Researcher: The target is an Activator of Hsp90 ATPase-like protein from Solirubrobacter.

Target sequence: MPVVNRDVVLPCDRERAWELITEPAELEEWFGEAVEFEAAEDAPLRVRDGDQTREGVVEEVTEGERIVFRWGDSRVEWRLEDAVSGTRFLVTEHRYARDTVTWGPKLLALSAASALCLA

Starting binder: QSFFEVVFQELIKNIENSDENFDPEFQKEFFKIFKRLAKRMGASDEEIEYLFKQIAQLFEEKNQ

Modeller: All structures and mutation effects here are computed predictions, not measurements.

Researcher: What does V6L+I33V do to the starting binder?

Modeller: It ranks higher and becomes the baseline. On helix 1, Leu6 only grazes target Ala115, which valine rested against. On helix 2, Val33 keeps target Ala109 and trades Lys106 for Trp30, while the binder's Phe34 gains target Ala112 and Ala113. Helix 2 may settle differently, but neither mutation can be credited alone.

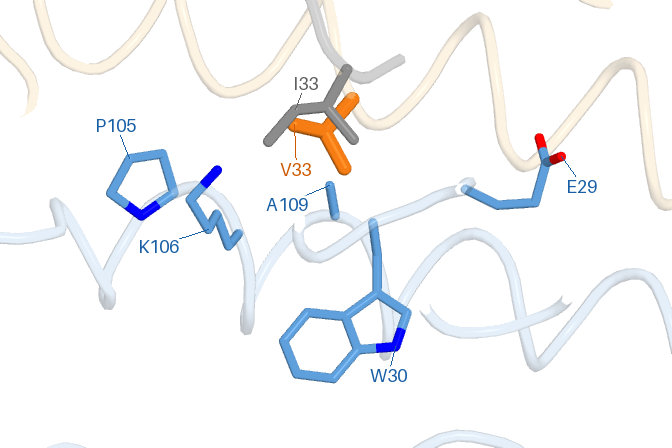
I33V beside target Trp30, Lys106 and Ala109, with the old side chain gray, the new one orange and target residues blue. Only one of the repeated predictions is pictured each time, with dashes for its possible hydrogen bonds; the text counts only contacts that most of the models share.

Researcher: How about E10R+F30Q?

Modeller: It ranks far lower, so the baseline stays. Glu10 lay against target Pro11, and Phe30 covered target Pro105, Leu108 and Ala109. The variant has no reliable placement, so its contacts are unknown. Replacing a ring with a polar amide over that nonpolar patch is a plausible cause, though arginine may contribute.

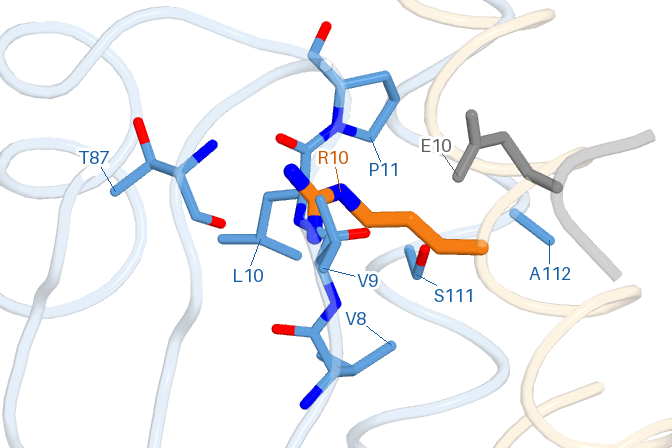
E10R, overlaid on the earlier design's pose, near target Val9, Pro11 and Ser111.

Researcher: And E10Q+K32R?

Modeller: The pair is predicted to improve binding and is kept. Gln10 stays against target Pro11, reaches Ala112, and hydrogen-bonds to Ser111 and the Val9 backbone; unlike glutamate, its amide can donate hydrogen bonds. Arg32 retains lysine's salt bridge to target Glu33 and adds Asp49, despite the like-charged Lys106 nearby. Either mutation could account for the gain.

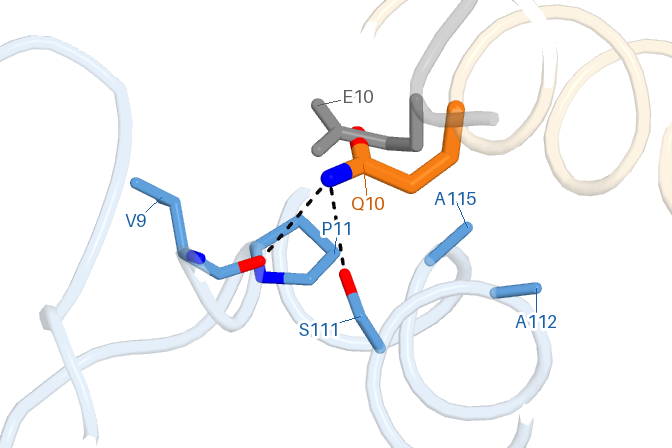
E10Q with target Val9, Pro11, Ser111 and Ala112.

Researcher: What happens with L11I?

Modeller: The modelled interaction gets stronger, making this the baseline. Leucine touched target Leu108 and Ala112, whereas isoleucine keeps only Ala112. Along helix 1, however, Leu6 gains target Leu118, Gln10 fits closer to Ser111 and Asn14 gains Val8, although Val7 loses Ala112. The different branching may seat the whole helix better.

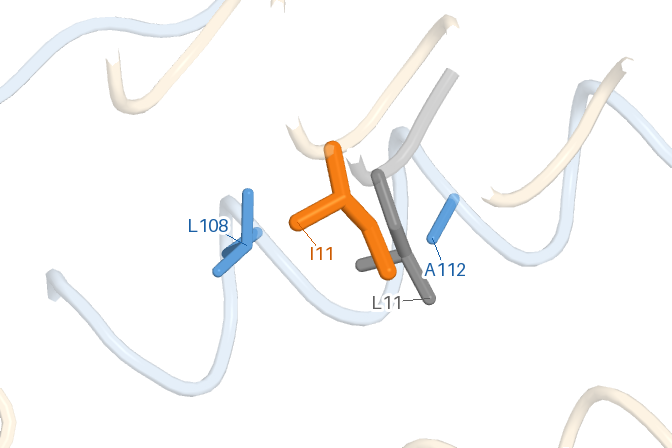
L11I beside target Leu108 and Ala112.

Researcher: What about N14T, on the same helix?

Modeller: It outperforms the baseline in silico and replaces it. Threonine gives up asparagine's contact with target Val8 and hydrogen bond to the Val9 backbone, but keeps Leu108 and the hydrogen bond to Ser111, now nestling against that serine. Its methyl and hydroxyl probably suit this mixed surface. Gln10 also loses its Val9 bond, so more hydrogen bonds are not automatically better.

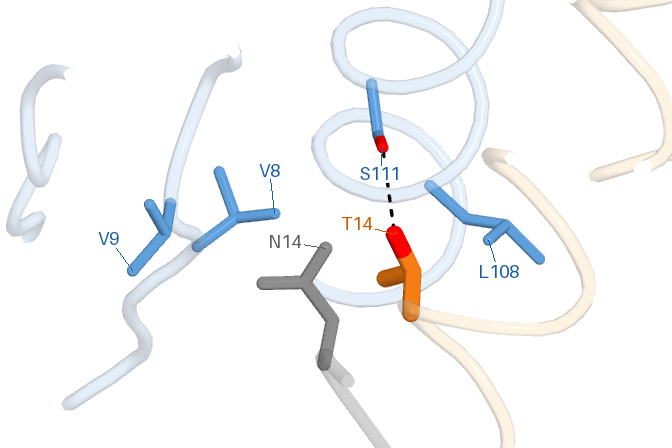
N14T with target Val8, Val9, Leu108 and Ser111.

Researcher: How does L6Y+V33E fare?

Modeller: It ranks lower and is dropped. Tyr6 loses leucine's contact with target Leu118 and only brushes Ala115. The binder's Glu33 still meets target Trp30 and Ala109 and forms a salt bridge with Lys106, but sits near the acidic Asp49. Meanwhile Arg32 loses its bridge to the target's Glu33. Both the bulky ring and the added charge could be costly.

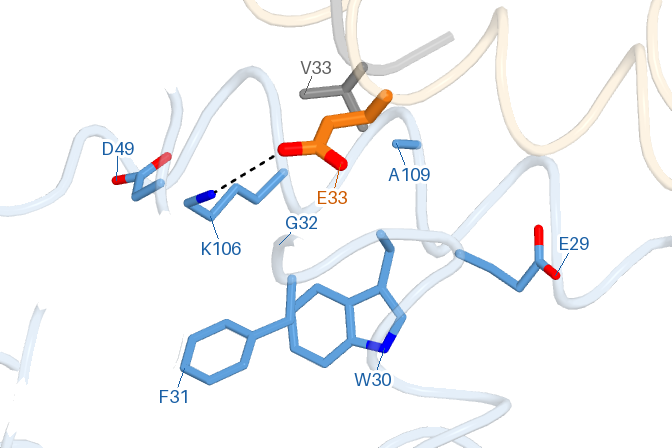
V33E among target Trp30, Asp49, Lys106 and Ala109.

Researcher: What does F3K do near the binder's N-terminus?

Modeller: It is predicted to improve binding and is carried forward. Phe3 was only skimming target Leu116, while Lys3 lies against it. Lysine's flexible carbon chain may reach the leucine while leaving its charge in water, though that small change is a thin explanation.

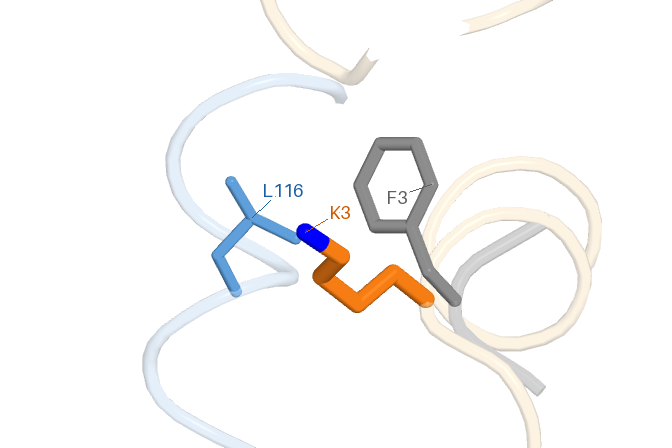
F3K beside target Leu116.

Researcher: And I15R+F26L+V33A together?

Modeller: The modelled interaction gets much weaker, and the baseline stands. Arg15 largely withdraws from target Leu108, which isoleucine touched. Leu26 keeps target Pro105 and gains Thr102 but abandons Gly104 and Leu108, and Ala33 loses Trp30. Arg32's salt bridges vanish too. The binder's Phe22 moves onto the patch Phe26 covered, apparently without making up for the combined losses.

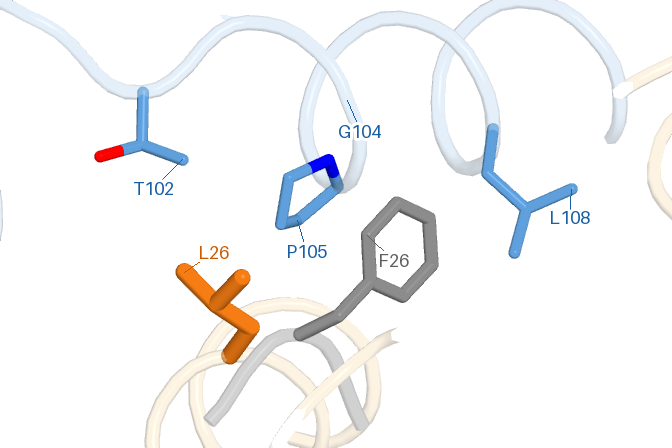
F26L with target Thr102, Gly104, Pro105 and Leu108.

Researcher: What about F26D by itself?

Modeller: It underperforms in silico and is discarded. The ring spanned target Gly104, Pro105 and Leu108, but aspartate reaches only Pro105. Glycine has no side chain, so it leaves room for a broad ring, and a short, charged replacement probably leaves that surface poorly covered.

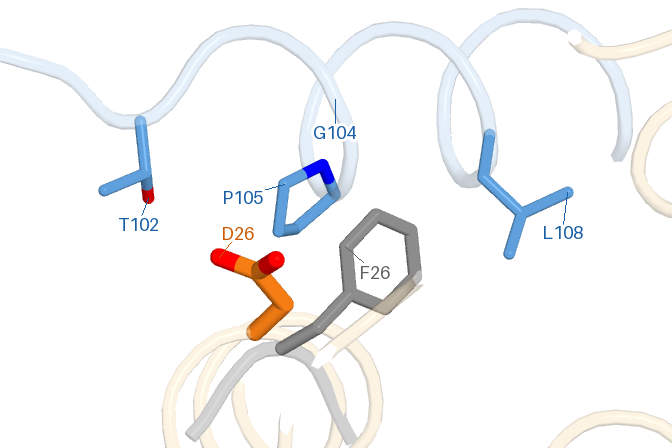
F26D near target Gly104, Pro105 and Leu108.

Researcher: What comes of V7I+V33I+R40K?

Modeller: This ranks higher and becomes the baseline. Ile7 touches target Ala112, as valine did. Restored Ile33 holds target Trp30 and Ala109 and adds Pro105 and Lys106, while Lys40 bridges to target Glu28 instead of Glu29. Fuller packing at position 33 is an appealing explanation, but it is not isolated, and valine there was part of an earlier gain.

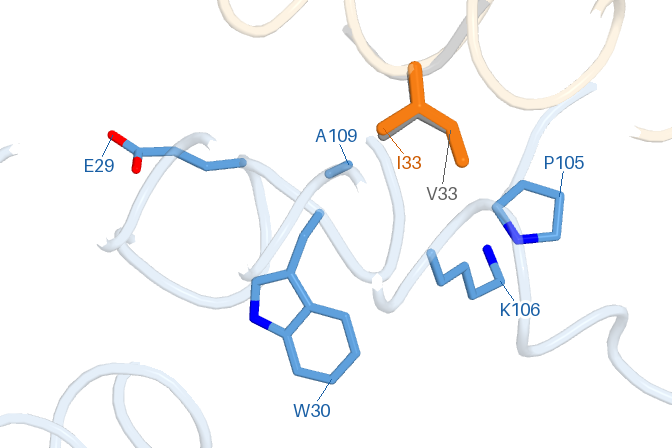
V33I among target Trp30, Pro105, Lys106 and Ala109.

Researcher: How about K3R+L37F?

Modeller: The ranking is about the same, so the baseline is unchanged. Arg3 rests on target Leu116, which Lys3 only grazes in this baseline. Phe37 meets the same target Glu29 and Ala113 as leucine, and Lys40 loses its bridge to target Glu28. The larger ring seems to fit without finding new partners.

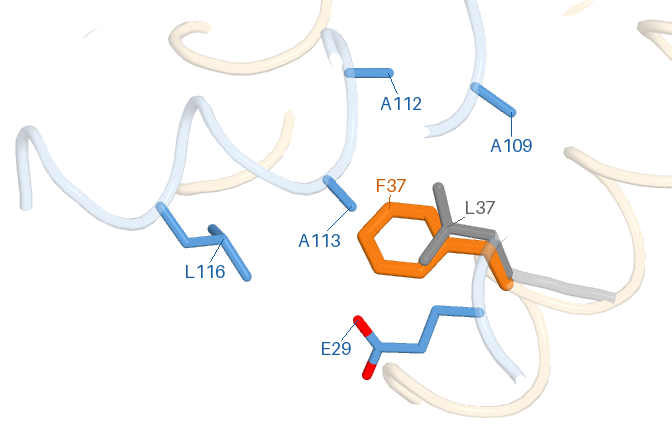
L37F near target Glu29 and Ala113.

Researcher: What does F59G do, over on helix 3?

Modeller: It is predicted to impair binding severely and is rejected. Phe59 reached target Leu108, whereas glycine makes no lasting contact. Removing the ring probably opens a gap in the nonpolar cluster around that leucine. Glycine also favors helices poorly, so the binder's own fold may suffer.

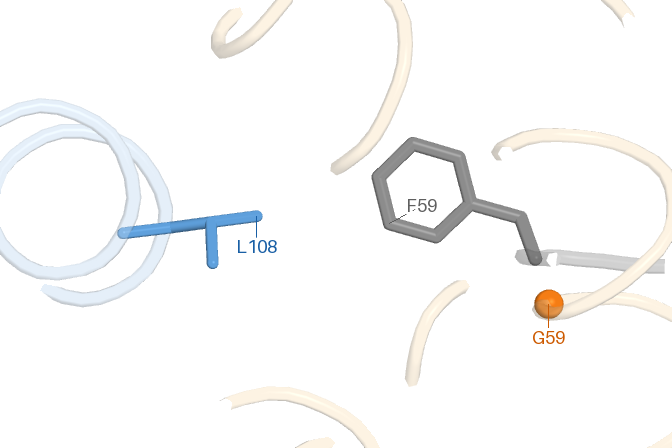
F59G beside target Leu108.

Researcher: And I7V+E29L?

Modeller: It ranks lower, leaving the baseline in place. Val7 keeps target Ala112 and adds Leu116. Replacing the binder's Glu29 with leucine removes a like-charge approach to target Asp49, keeps Pro105 and adds Thr102. That looks favorable locally, but Arg32 loses its bridge to target Glu33 and Ile33 loses target Pro105, which may outweigh the gains.

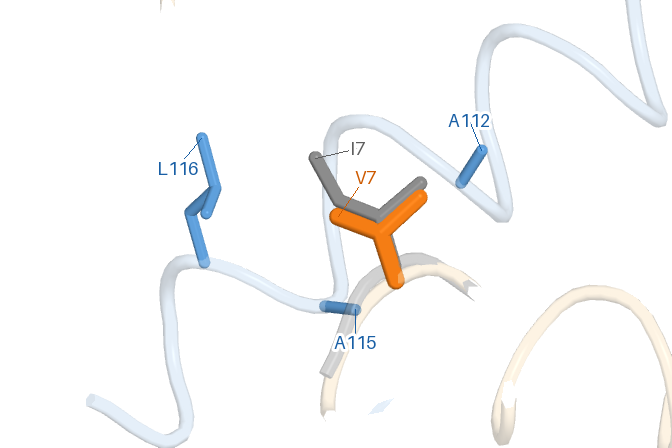
I7V with target Ala112 and Leu116.

Researcher: What happens with F26V?

Modeller: The modelled interaction weakens, so Phe26 stays. Like aspartate, valine touches target Pro105 but loses Gly104 and Leu108; Lys40's bridge to target Glu28 also goes. Since valine is nonpolar, hydrophobicity alone seems insufficient here, and the ring's reach probably matters.

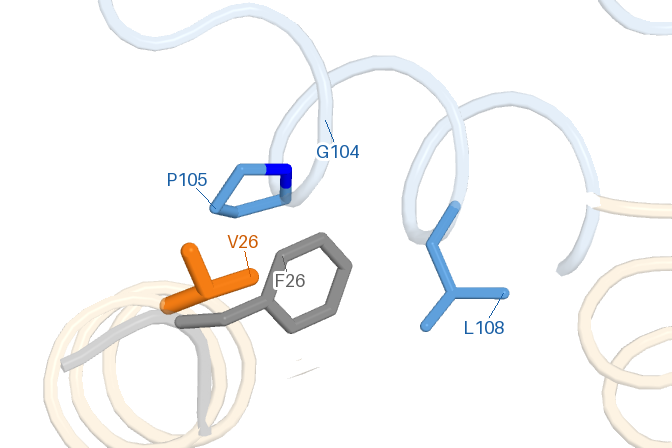
F26V near target Gly104, Pro105 and Leu108.

Researcher: How does L37R do?

Modeller: It underperforms in silico and is not kept. Arginine retains target Ala113 and turns leucine's contact with target Glu29 into a salt bridge. But Lys40 switches from Glu28 to that same glutamate, and the binder's Met41 loses target Leu116. Crowded positive charges and lost packing may cost more than the new bridge supplies.

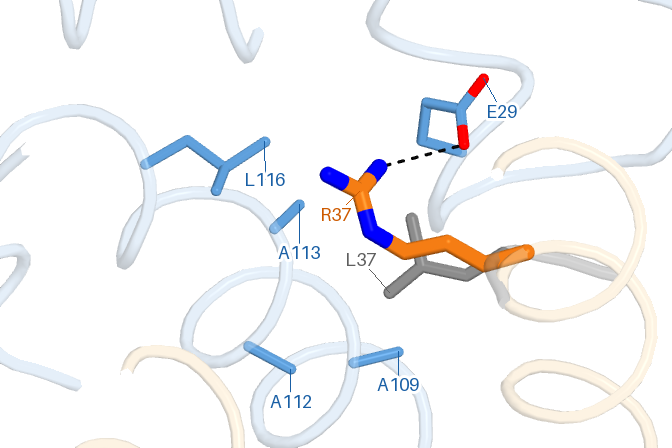
L37R with target Glu29, Ala113 and Leu116.

Researcher: What about E25D?

Modeller: Predicted binding is essentially unchanged, and the baseline stays. Neither side chain at this helix 2 position makes steady contact with the target, so shortening it while keeping its charge would be expected to matter little.

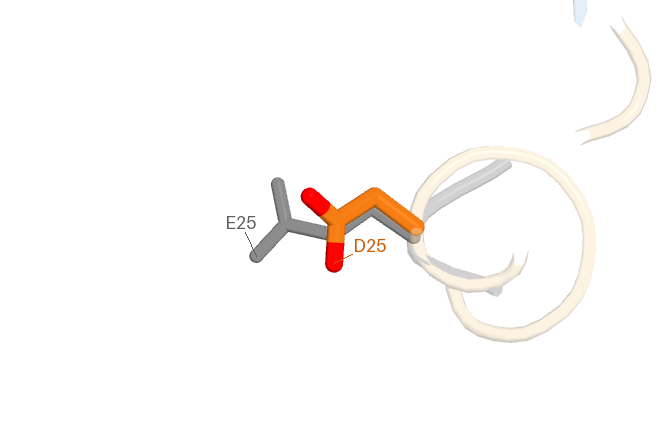
E25D, with no target residue close enough to be drawn.

Researcher: And L6F+I33V?

Modeller: That ranks far lower and is dropped. Phe6 leaves target Leu118 and Ala119 for Pro11 and Ala115, while Gln10 loses its packing against those same residues and Ser111, suggesting the ring displaces it. Val33 gives up target Pro105 and Lys106. Earlier baselines accommodated Val33, which casts suspicion on Phe6 without isolating it.

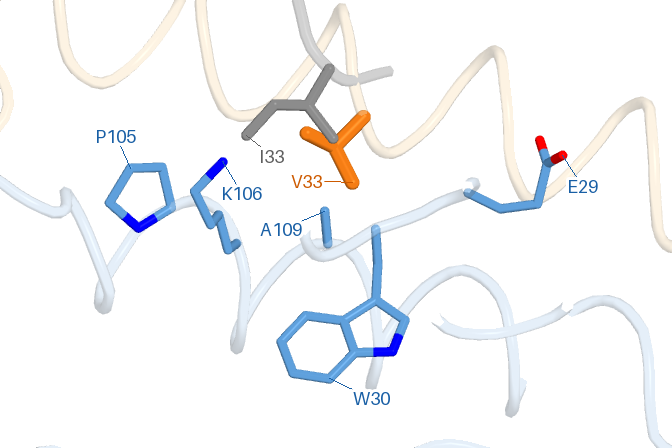
I33V among target Trp30, Pro105, Lys106 and Ala109.

Researcher: What does L37Q do?

Modeller: It ranks about level, so Leu37 stays. Glutamine exchanges leucine's packing against target Glu29 and Ala113 for hydrogen bonds to the backbones of Glu29 and Ala109, while Ile33 loses target Trp30 and Pro105. The gains and losses may cancel. A neutral polar side chain appears acceptable here, unlike arginine.

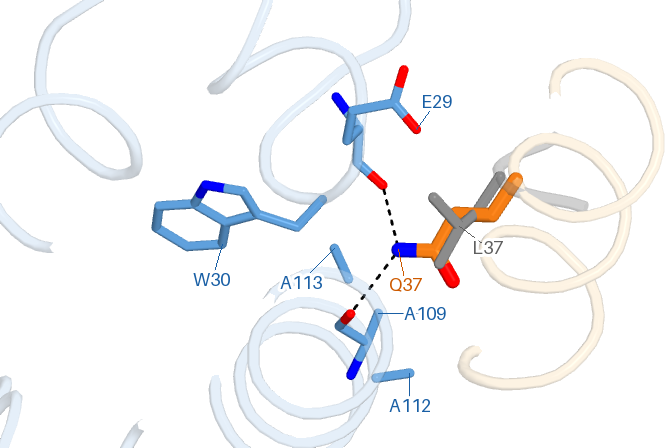
L37Q near target Glu29, Ala109 and Ala113.

Researcher: How about R36K?

Modeller: It performs much like the baseline in silico and is not adopted. Lysine reproduces arginine's hydrogen bond to the target's Glu28 backbone and its packing and salt bridge with target Glu33. Lys40 loses its Glu28 bridge without evident cost. Either long, positive side chain seems to serve.

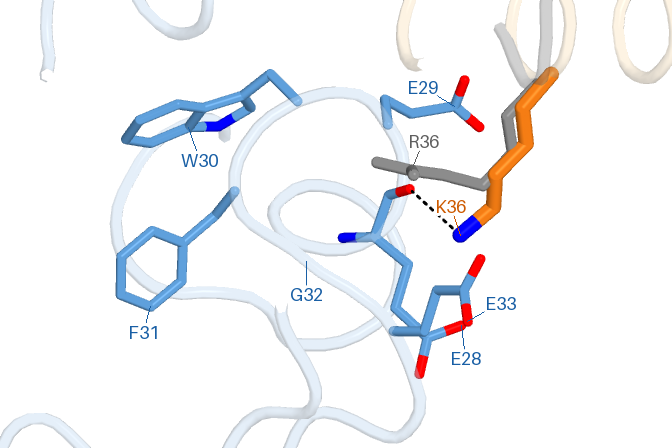
R36K with target Glu28 and Glu33.

Researcher: Which design ranks highest overall?

Modeller: The baseline reached with V7I+V33I+R40K. It ranks far above the start, with a confidently predicted interface, and carries F3K+V6L+V7I+E10Q+L11I+N14T+K32R+R40K.

Final sequence: QSKFELIFQQIIKTIENSDENFDPEFQKEFFRIFKRLAKKMGASDEEIEYLFKQIAQLFEEKNQ

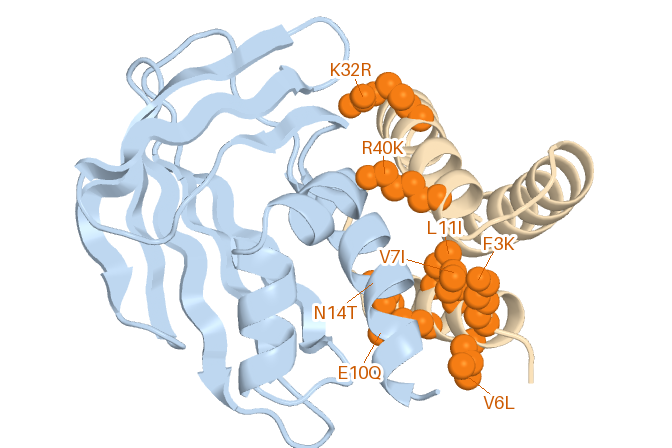
The final complex, with the target pale blue, the binder pale orange and side chains that differ from the start as orange spheres.

Researcher: So what does this target want from a binder?

Modeller: The predictions favor nonpolar coverage of the target helix running from Gly104 to Leu118. The binder's Phe26 and Phe59 have the clearest support, since replacing either alone lowers the ranking. Phe30 and Ile15 join them around target Leu108, and Ile33 spans target Trp30 to Ala109, though these three were only changed in combinations.

On helix 1, the predictions favor aliphatic Leu6, Ile7 and Ile11, with neutral Gln10 and Thr14 hydrogen-bonding to target Ser111, and lysine over phenylalanine at position 3. On helix 2, positive side chains at 32, 36 and 40 face the target's acidic Glu28, Glu33 and Asp49, although Lys40's bridge looks dispensable. Position 37 accepts leucine, glutamine and apparently phenylalanine.

They argue against small side chains at binder positions 26 and 59 and arginine at 37, and, less certainly, against aromatics at 6, glutamine at 30, and alanine or glutamate at 33. A new salt bridge does not appear worth having when it disturbs neighboring contacts.